# Mutating a nanobody against NrdH-redoxin

The target, NrdH-redoxin from Bacillota: MAHKVEVYVQPGCADCRQAEEFLRELGIPFESYDVTADPEAYDRLVNRYESRVTATVVIDGQVFRGFGRNREAIARALQD

The starting nanobody: QVQLVESGGGLVQAGGSLRLSCAASGSIESYVDMGWYRQAPGKQRELVAAITRGGSPYYADSVKGRFTISRDNAKNTVYLQMNSLKPGDTAVYYCNLRGSVDFLLDQYWGQGTQVTVSS

This is the structural model for those sequences.
């Protein structure tokens, strides 16, 4: 089943690199937003999703604040 | 620790122009962009325009083609040139500085400057 997956990242963020690698290895299409280069993405992450951390992964509107600490939950959400 | 000082608001007739300025001081080395939000009475504050440290601008659809954001790196100052103003642009405009420290995101706000566009 196709999911709508967004990843909010910034340069130099190890958790962000791990999130993107994880999704690529699983063949999951996703949109990546660099919040330091995209002011609308920054606004959406901080003000709509109420997250102050990268990586933040959003799957079908469900917000996971941090990749590493949510790895299992993210994997489960992608299998549904 | 971060201070933002806005200026340039005021009363102007529809079709007119205003130029807002925001000067940043303090510990700003970790900022990623500066910009402007606005809040009209009874509405939520909305992002209007922003410019990244590298100079890349963003504009909300409602202001594209009418507003121009620019920056002066020597003064740590950002400007919003507002042309072809409409009554719907009436709002308090807030300067905003957005940063990242150890990959944690944070925001700083100015006191706001009133822009009133009369028909």
């Amino acid at each position: 089943m196709a999911h709508k997956v967004e990843v909010y990242v910034q340069p130099g963020c190890a958790d962000c690199r791990q999130a993107e690698e994880f999704l690529r290895e699983l063949g999951i299409p996703f949109e990546s937003y660099d919040v330091t280069a995209d002011p609308e993405a920054y606004d959406r992450l901080v003000n709509r999703y109420e997250s102050r951390v990268t990586a933040t992964v959003v799957i079908d509107g469900q917000v996971f604040r941090g990749f590493g600490r949510n790895r299992e939950a993210i994997a489960r959400a992608l299998q549904d | 620790q971060v201070q933002l000082v806005e200026s340039g608001g005021g009363l102007v007739q529809a079709g007119g122009s205003l130029r807002l300025s925001c000067a940043a001081s303090g510990s700003i080395e970790s900022y990623v962009d500066m910009g402007w939000y606005r809040q009209a009475p009874g509405k939520q504050r909305e992002l209007v325009a922003a410019i990244t440290r590298g100079g890349s601008p963003y504009y909300a659809d409602s202001v594209k083609g009418r507003f121009t954001i620019s920056r002066d790196n020597a003064k740590n100052t950002v400007y919003l040139q507002m042309n072809s103003l409409k009554p719907g642009d009436t709002a308090v405009y807030y300067c905003n500085l957005r940063g990242s420290v150890d990959f944690l995101l944070d925001q700083y706000w100015g006191q706001g400057t009133q822009v009133t566009v009369s028909s």

The site combines a helical stretch of the target (P39, E40, Y42, D43, V46, N47) with loops around its Q10, V35 and R52. The nanobody's framework and CDR2 meet the helix, while CDR3 spans helix and loops.

All structures and effects here are model predictions, untested by experiment. Numbering is sequential along each chain, and residues are the binder's unless assigned to the target. Each mutant is made from, and compared with, the parent sequence, meaning the best design so far.

## Y58W + R98K

In CDR2, Y58 rests against target P39 and E40. In CDR3, R98 contacts target P39 and Y42, hydrogen-bonding to the proline's backbone. Is Y58W + R98K likely to make the binder stickier?

No, it is predicted to be far less sticky, with no reliable binding pose. Both mutations keep their chemical class, so altered shape may matter, but neither is isolated.

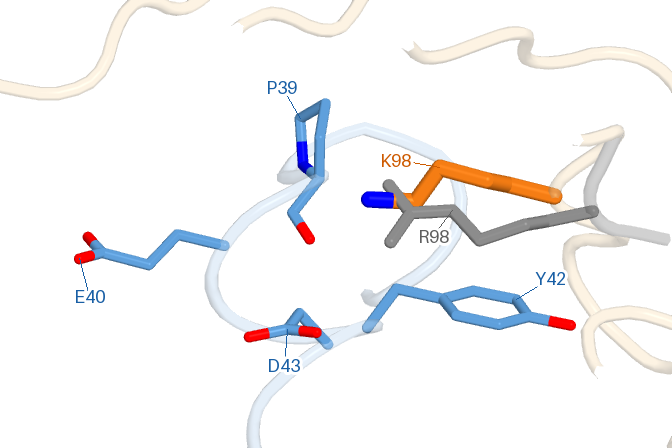
R98K overlaid on the parent pose near target P39, Y42 and D43, with the old side chain gray, the new one orange and target residues blue. These views use one predicted model apiece and draw its polar contacts as dashes; the text follows the consensus of the predictions, so the two can differ.

## Y58H + S100H

Y58 lies on the target helix, and CDR3's S100 hydrogen-bonds to target Q10. Would histidines at both positions bind more weakly than the parent sequence, or more strongly?

More weakly, the model suggests. H58 keeps the packing and adds a hydrogen bond to target E40, but H100 only grazes target Q10 and T36. L47 gains packing against target P39 as R98 loses it, and V32 loses its hold on target T36. The losses may outweigh the gains.

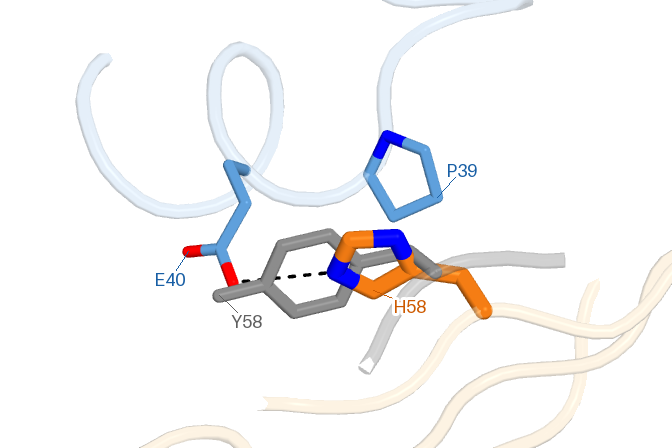
Y58H beside target P39 and E40.

## D33L + S100D

CDR1's D33 just brushes target P39, while S100 bonds to target Q10. Is binding lost with D33L + S100D?

Yes, predicted binding declines sharply, leaving no dependable complex to inspect. Position 100 may prefer a small, neutral side chain, though D33L could also be responsible.

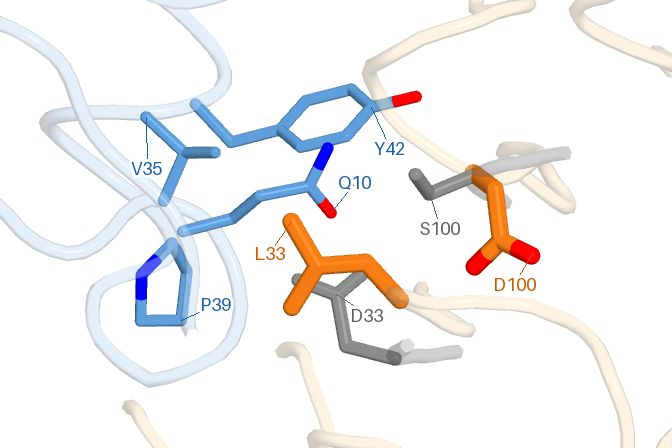
D33L + S100D with target Q10, V35, P39 and Y42.

## Q107Y

CDR3's Q107 leans on target V46 and hydrogen-bonds to target N47. Would Q107Y be a stronger or a weaker candidate?

Much weaker, it seems from the prediction, which cannot settle on a pose. A rigid aromatic ring may be too bulky where glutamine fits against the helix.

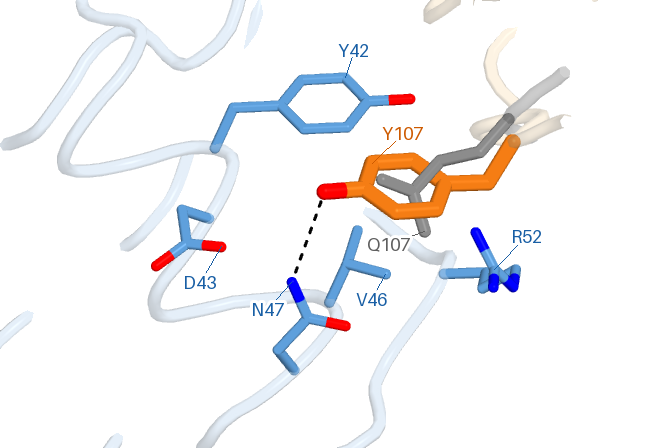
Q107Y near target Y42, V46 and N47.

## Y58F + Q107L

Y58 covers target P39 and E40, and Q107 meets target V46 and N47. Is Y58F + Q107L an upgrade?

No, it is a large predicted downgrade, with uncertain placement. Leucine cannot make glutamine's side-chain hydrogen bond and phenylalanine lacks tyrosine's hydroxyl, so either missing polar group could matter.

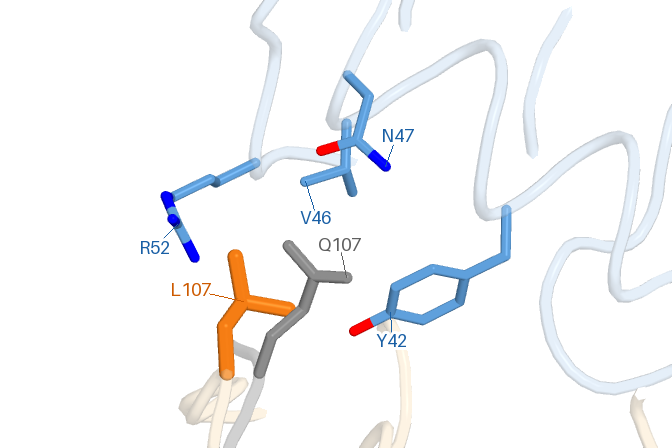
Q107L overlaid on the parent pose near target V46 and N47.

## V32L + L105V

CDR1's V32 touches target T36 and Y42. CDR3's L105 nestles among target V35, Y42, V46 and R52, with its backbone hydrogen-bonded to that arginine. Would V32L + L105V bind more weakly or more strongly?

Far more weakly, by prediction, and no trustworthy pose emerges. Valine may underfill the largely hydrophobic pocket, or the larger L32 may crowd its neighbors.

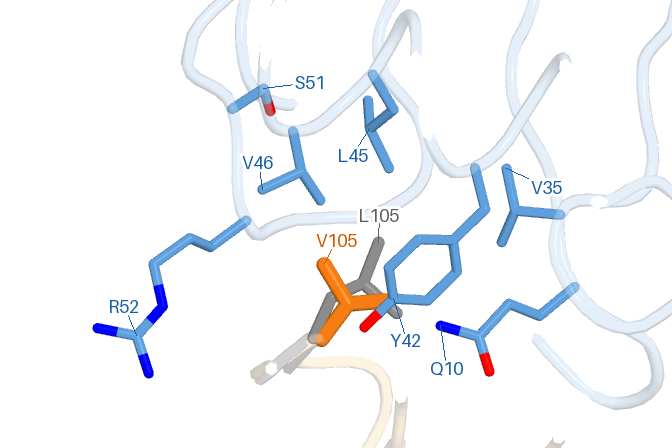
L105V among target V35, Y42, V46 and R52.

## Y58H + L105N

Y58 sits over target P39 and E40, while L105 fills the pocket beside target Y42. Is binding lost with Y58H + L105N?

Yes, computed binding falls steeply, and the pose is unresolved. Burying asparagine's polar amide is plausibly costly, although Y58H may contribute.

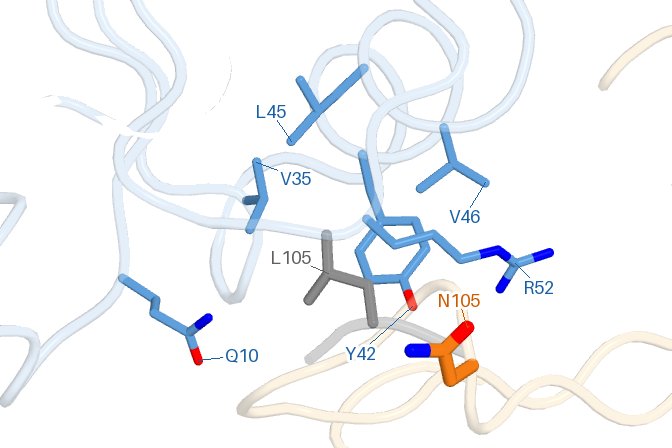
L105N overlaid on the parent pose among target V35, Y42 and V46.

## R98N + G99D

R98 lies against target P39 and Y42, and the backbone of neighboring G99 hydrogen-bonds to that tyrosine. Is R98N + G99D likely to make the binder stickier?

No, it is expected to be much less sticky, with no credible docking. Replacing glycine may strain or crowd the loop, but that cannot be separated from the effect of R98N.

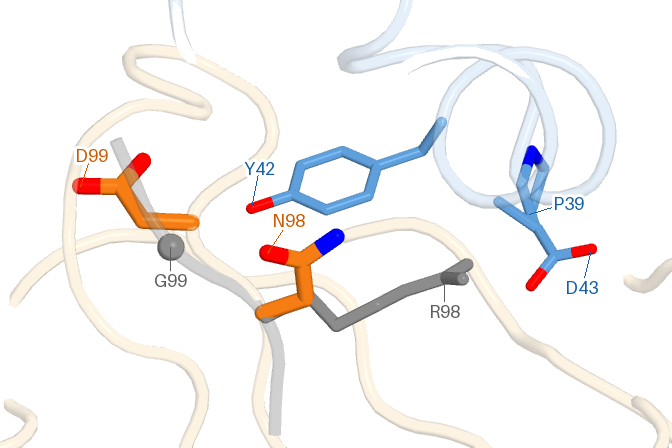
R98N + G99D overlaid on the parent pose near target P39, Y42 and D43.

## L105M + D106E

Next to the pocket-filling L105, D106 forms a salt bridge with target R52 and a backbone hydrogen bond to target Y42. Would L105M + D106E be a stronger or a weaker candidate?

A far weaker one in the model, without a clear pose. Hydrophobicity and charge are conserved, which suggests that shape matters at one or both positions.

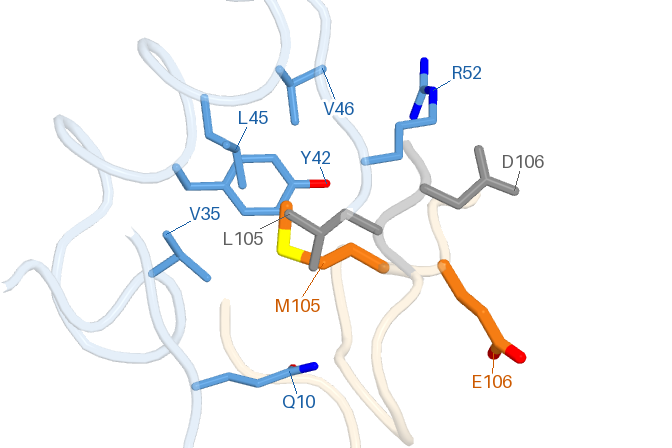
L105M + D106E near target V35, Y42, V46 and R52.

## F103S

CDR3's F103 lies across target Q10, G12 and C13, and its backbone hydrogen-bonds to that glutamine. Is F103S an upgrade?

No, it is a severe computed downgrade, with no convincing complex. Serine probably offers too little surface to cover this target loop.

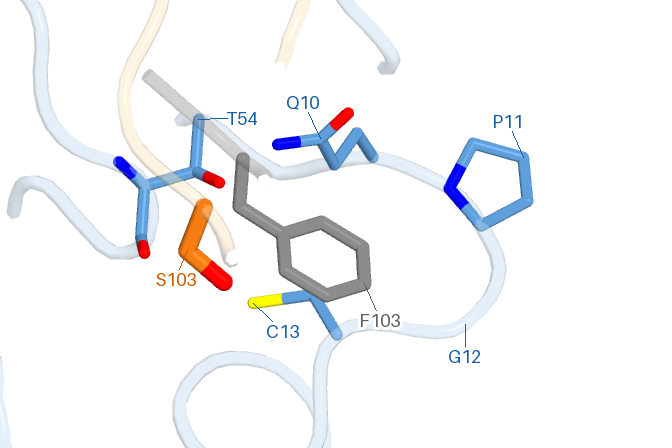
F103S beside target Q10, G12 and C13.

## Y58L + L105H

Y58 contacts target P39 and E40, and L105 sits between target V35, Y42, V46 and R52. Would Y58L + L105H bind more weakly or more strongly?

Much more weakly, according to the model, which cannot place it reliably. Histidine may be too polar for the pocket, and losing the ring at 58 may add to the cost.

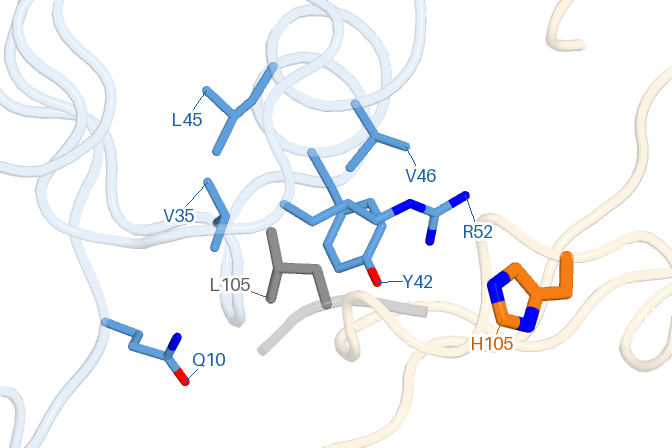
L105H overlaid on the parent pose among target V35, Y42 and V46.

## F103I

F103 spreads its ring over target Q10, G12 and C13. Is binding lost with isoleucine there?

Yes, predicted binding drops greatly, and the geometry is uncertain. Together with F103S, this suggests that the target loop needs a broad, flat partner and that hydrophobicity alone is insufficient.

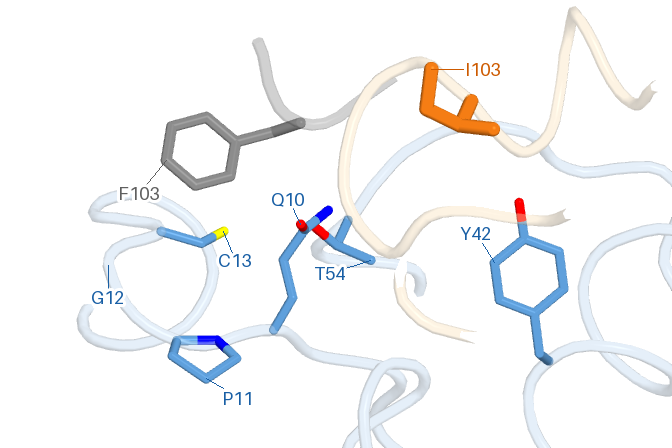
F103I overlaid on the parent pose beside target Q10, G12 and C13.

## L104E

CDR3's L104 only skims target R52 and V53. Is binding lost with L104E?

No, binding is predicted to improve, and this mutant becomes the parent sequence. E104 still only skims target R52, so direct contacts do not explain the gain. Glutamate may suit a partly exposed position near a positive charge better than leucine does.

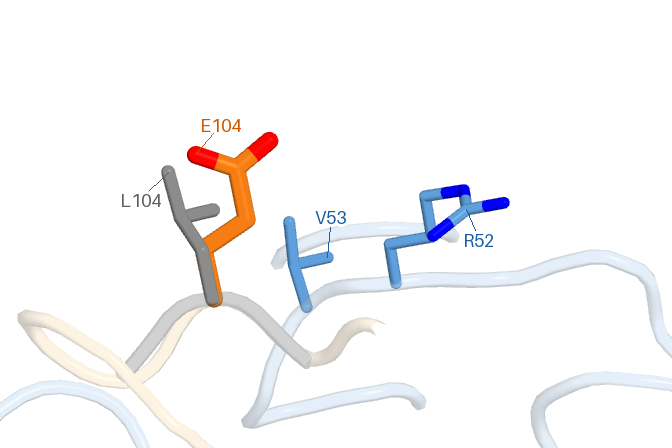
L104E near target R52 and V53.

## V101G + D106S

CDR3's V101 makes no lasting target contact, while D106 pairs with target R52 and bonds to target Y42. Would V101G + D106S be a stronger or a weaker candidate?

Neither; it is modeled as about equivalent and is not carried forward. S106 keeps the backbone bond to target Y42 but loses the salt bridge. F103's backbone bond to target Q10 and a backbone bond from L105 to target R52 also go, while L105 gains packing against target L45. The salt bridge appears dispensable.

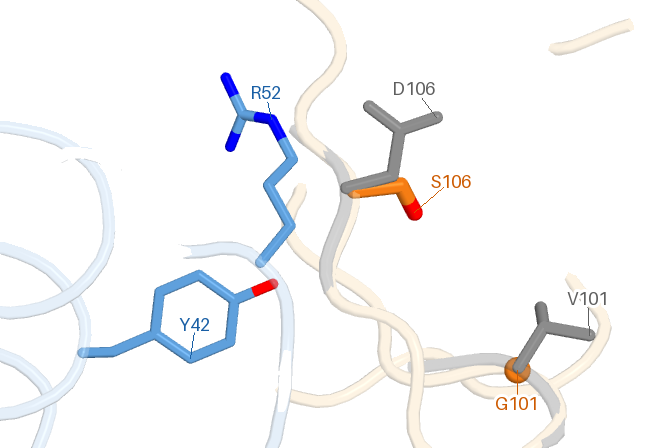
V101G + D106S with target Y42 and R52.

## D33G + L105Y

D33 lightly touches target P39, and L105 occupies the pocket by target Y42 and V46. Is D33G + L105Y an upgrade?

No, the prediction is a major downgrade with no settled pose. Tyrosine may overfill the pocket, or glycine may loosen CDR1.

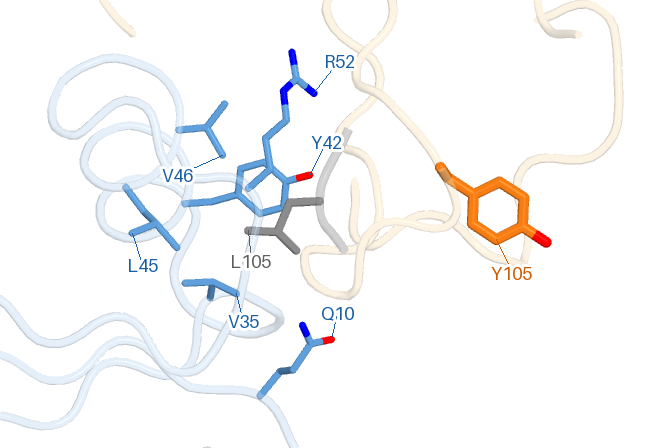
L105Y overlaid on the parent pose among target V35, Y42 and V46.

## R98A + D106F

R98 contacts target P39 and Y42, and D106 forms its salt bridge with target R52. Is R98A + D106F likely to make the binder stickier?

No, it is computed to be far less sticky. Two charged side chains become nonpolar at once, but without a dependable pose, contacts cannot show which mutation is responsible.

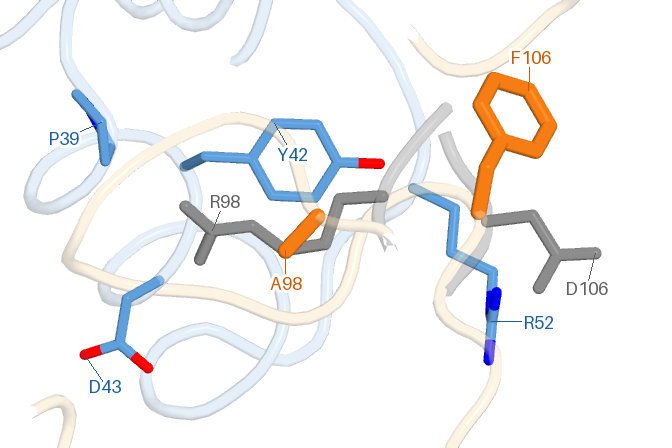
R98A + D106F overlaid on the parent pose near target P39, Y42 and R52.

## D106Y

D106 engages target R52 through its side chain and target Y42 through its backbone. Would D106Y bind more weakly than the parent sequence, or more strongly?

More strongly, the model predicts, so D106Y joins L104E in the parent sequence. The backbone bond to target Y42 survives, while the salt bridge and a backbone bond from L105 to target R52 disappear. No new contact explains the gain, but a negative charge again looks unnecessary here.

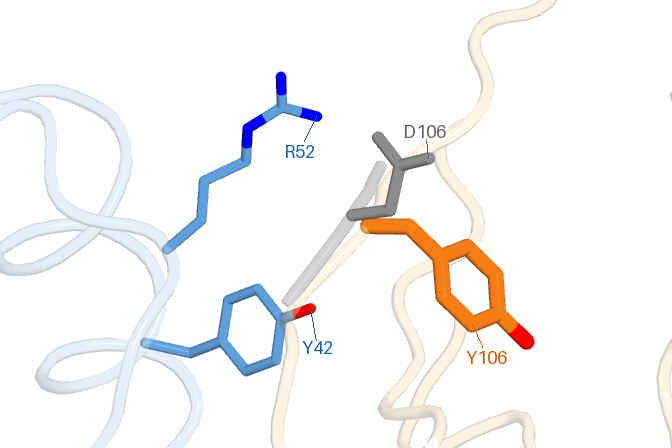
D106Y beside target Y42 and R52.

## D33S + R98A

D33 grazes target P39, while R98 bonds to that proline's backbone and presses against both it and target Y42. Is binding lost with D33S + R98A?

No, predicted binding improves, and both mutations are kept. S33 still grazes target P39, and A98 retains only the packing against target Y42. Q107 now also packs against that tyrosine and loses its hydrogen bond to target N47.

Since R98A fares badly alongside D106F, its value probably depends on context. Removing D33 and R98 together may preserve local charge balance, though Y106 also differs here and neither mutation earns the credit alone.

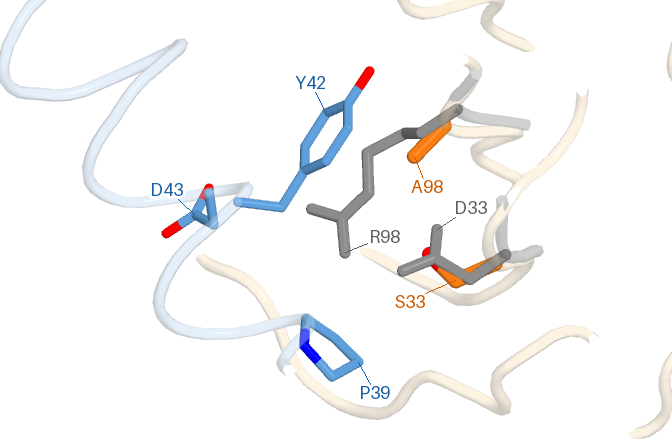
D33S + R98A near target P39, Y42 and D43.

## D33S + R98A + L104E + D106Y

The best design overall carries these four mutations. It is predicted to bind far better than the starting nanobody, with a confidently modeled interface.

Its sequence: QVQLVESGGGLVQAGGSLRLSCAASGSIESYVSMGWYRQAPGKQRELVAAITRGGSPYYADSVKGRFTISRDNAKNTVYLQMNSLKPGDTAVYYCNLAGSVDFELYQYWGQGTQVTVSS

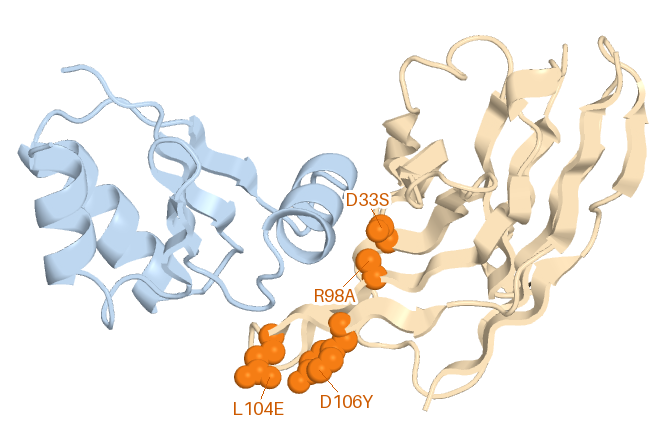
The final complex, with the target pale blue, the binder pale orange and side chains that differ from the start as orange spheres.

## What this target wants

The predictions favor an interface built around target P39 and Y42. A50, T52, L47 and Y58 gather around the proline, while V32, A98, L105 and Q107 pack against the tyrosine and the backbones of G99 and Y106 hydrogen-bond to it. Framework Y37 adds hydrogen bonds to target D43 and N47.

Single mutations favor keeping phenylalanine at 103 for the target's Q10–C13 loop and glutamine at 107 against the helix, with glutamate at peripheral 104 and tyrosine at 106. Paired mutations, which are weaker evidence, favor leucine in the pocket at 105, tyrosine at 58, glycine at 99, serine at 100, and small neutral residues at 33 and 98 together.

The predictions argue against removing the ring at 103, putting one at 107, or reshaping 105, where every mutant tried fares far worse. They also caution against protecting every polar contact, since the best design gives up the salt bridge to target R52 and the hydrogen bond to target P39.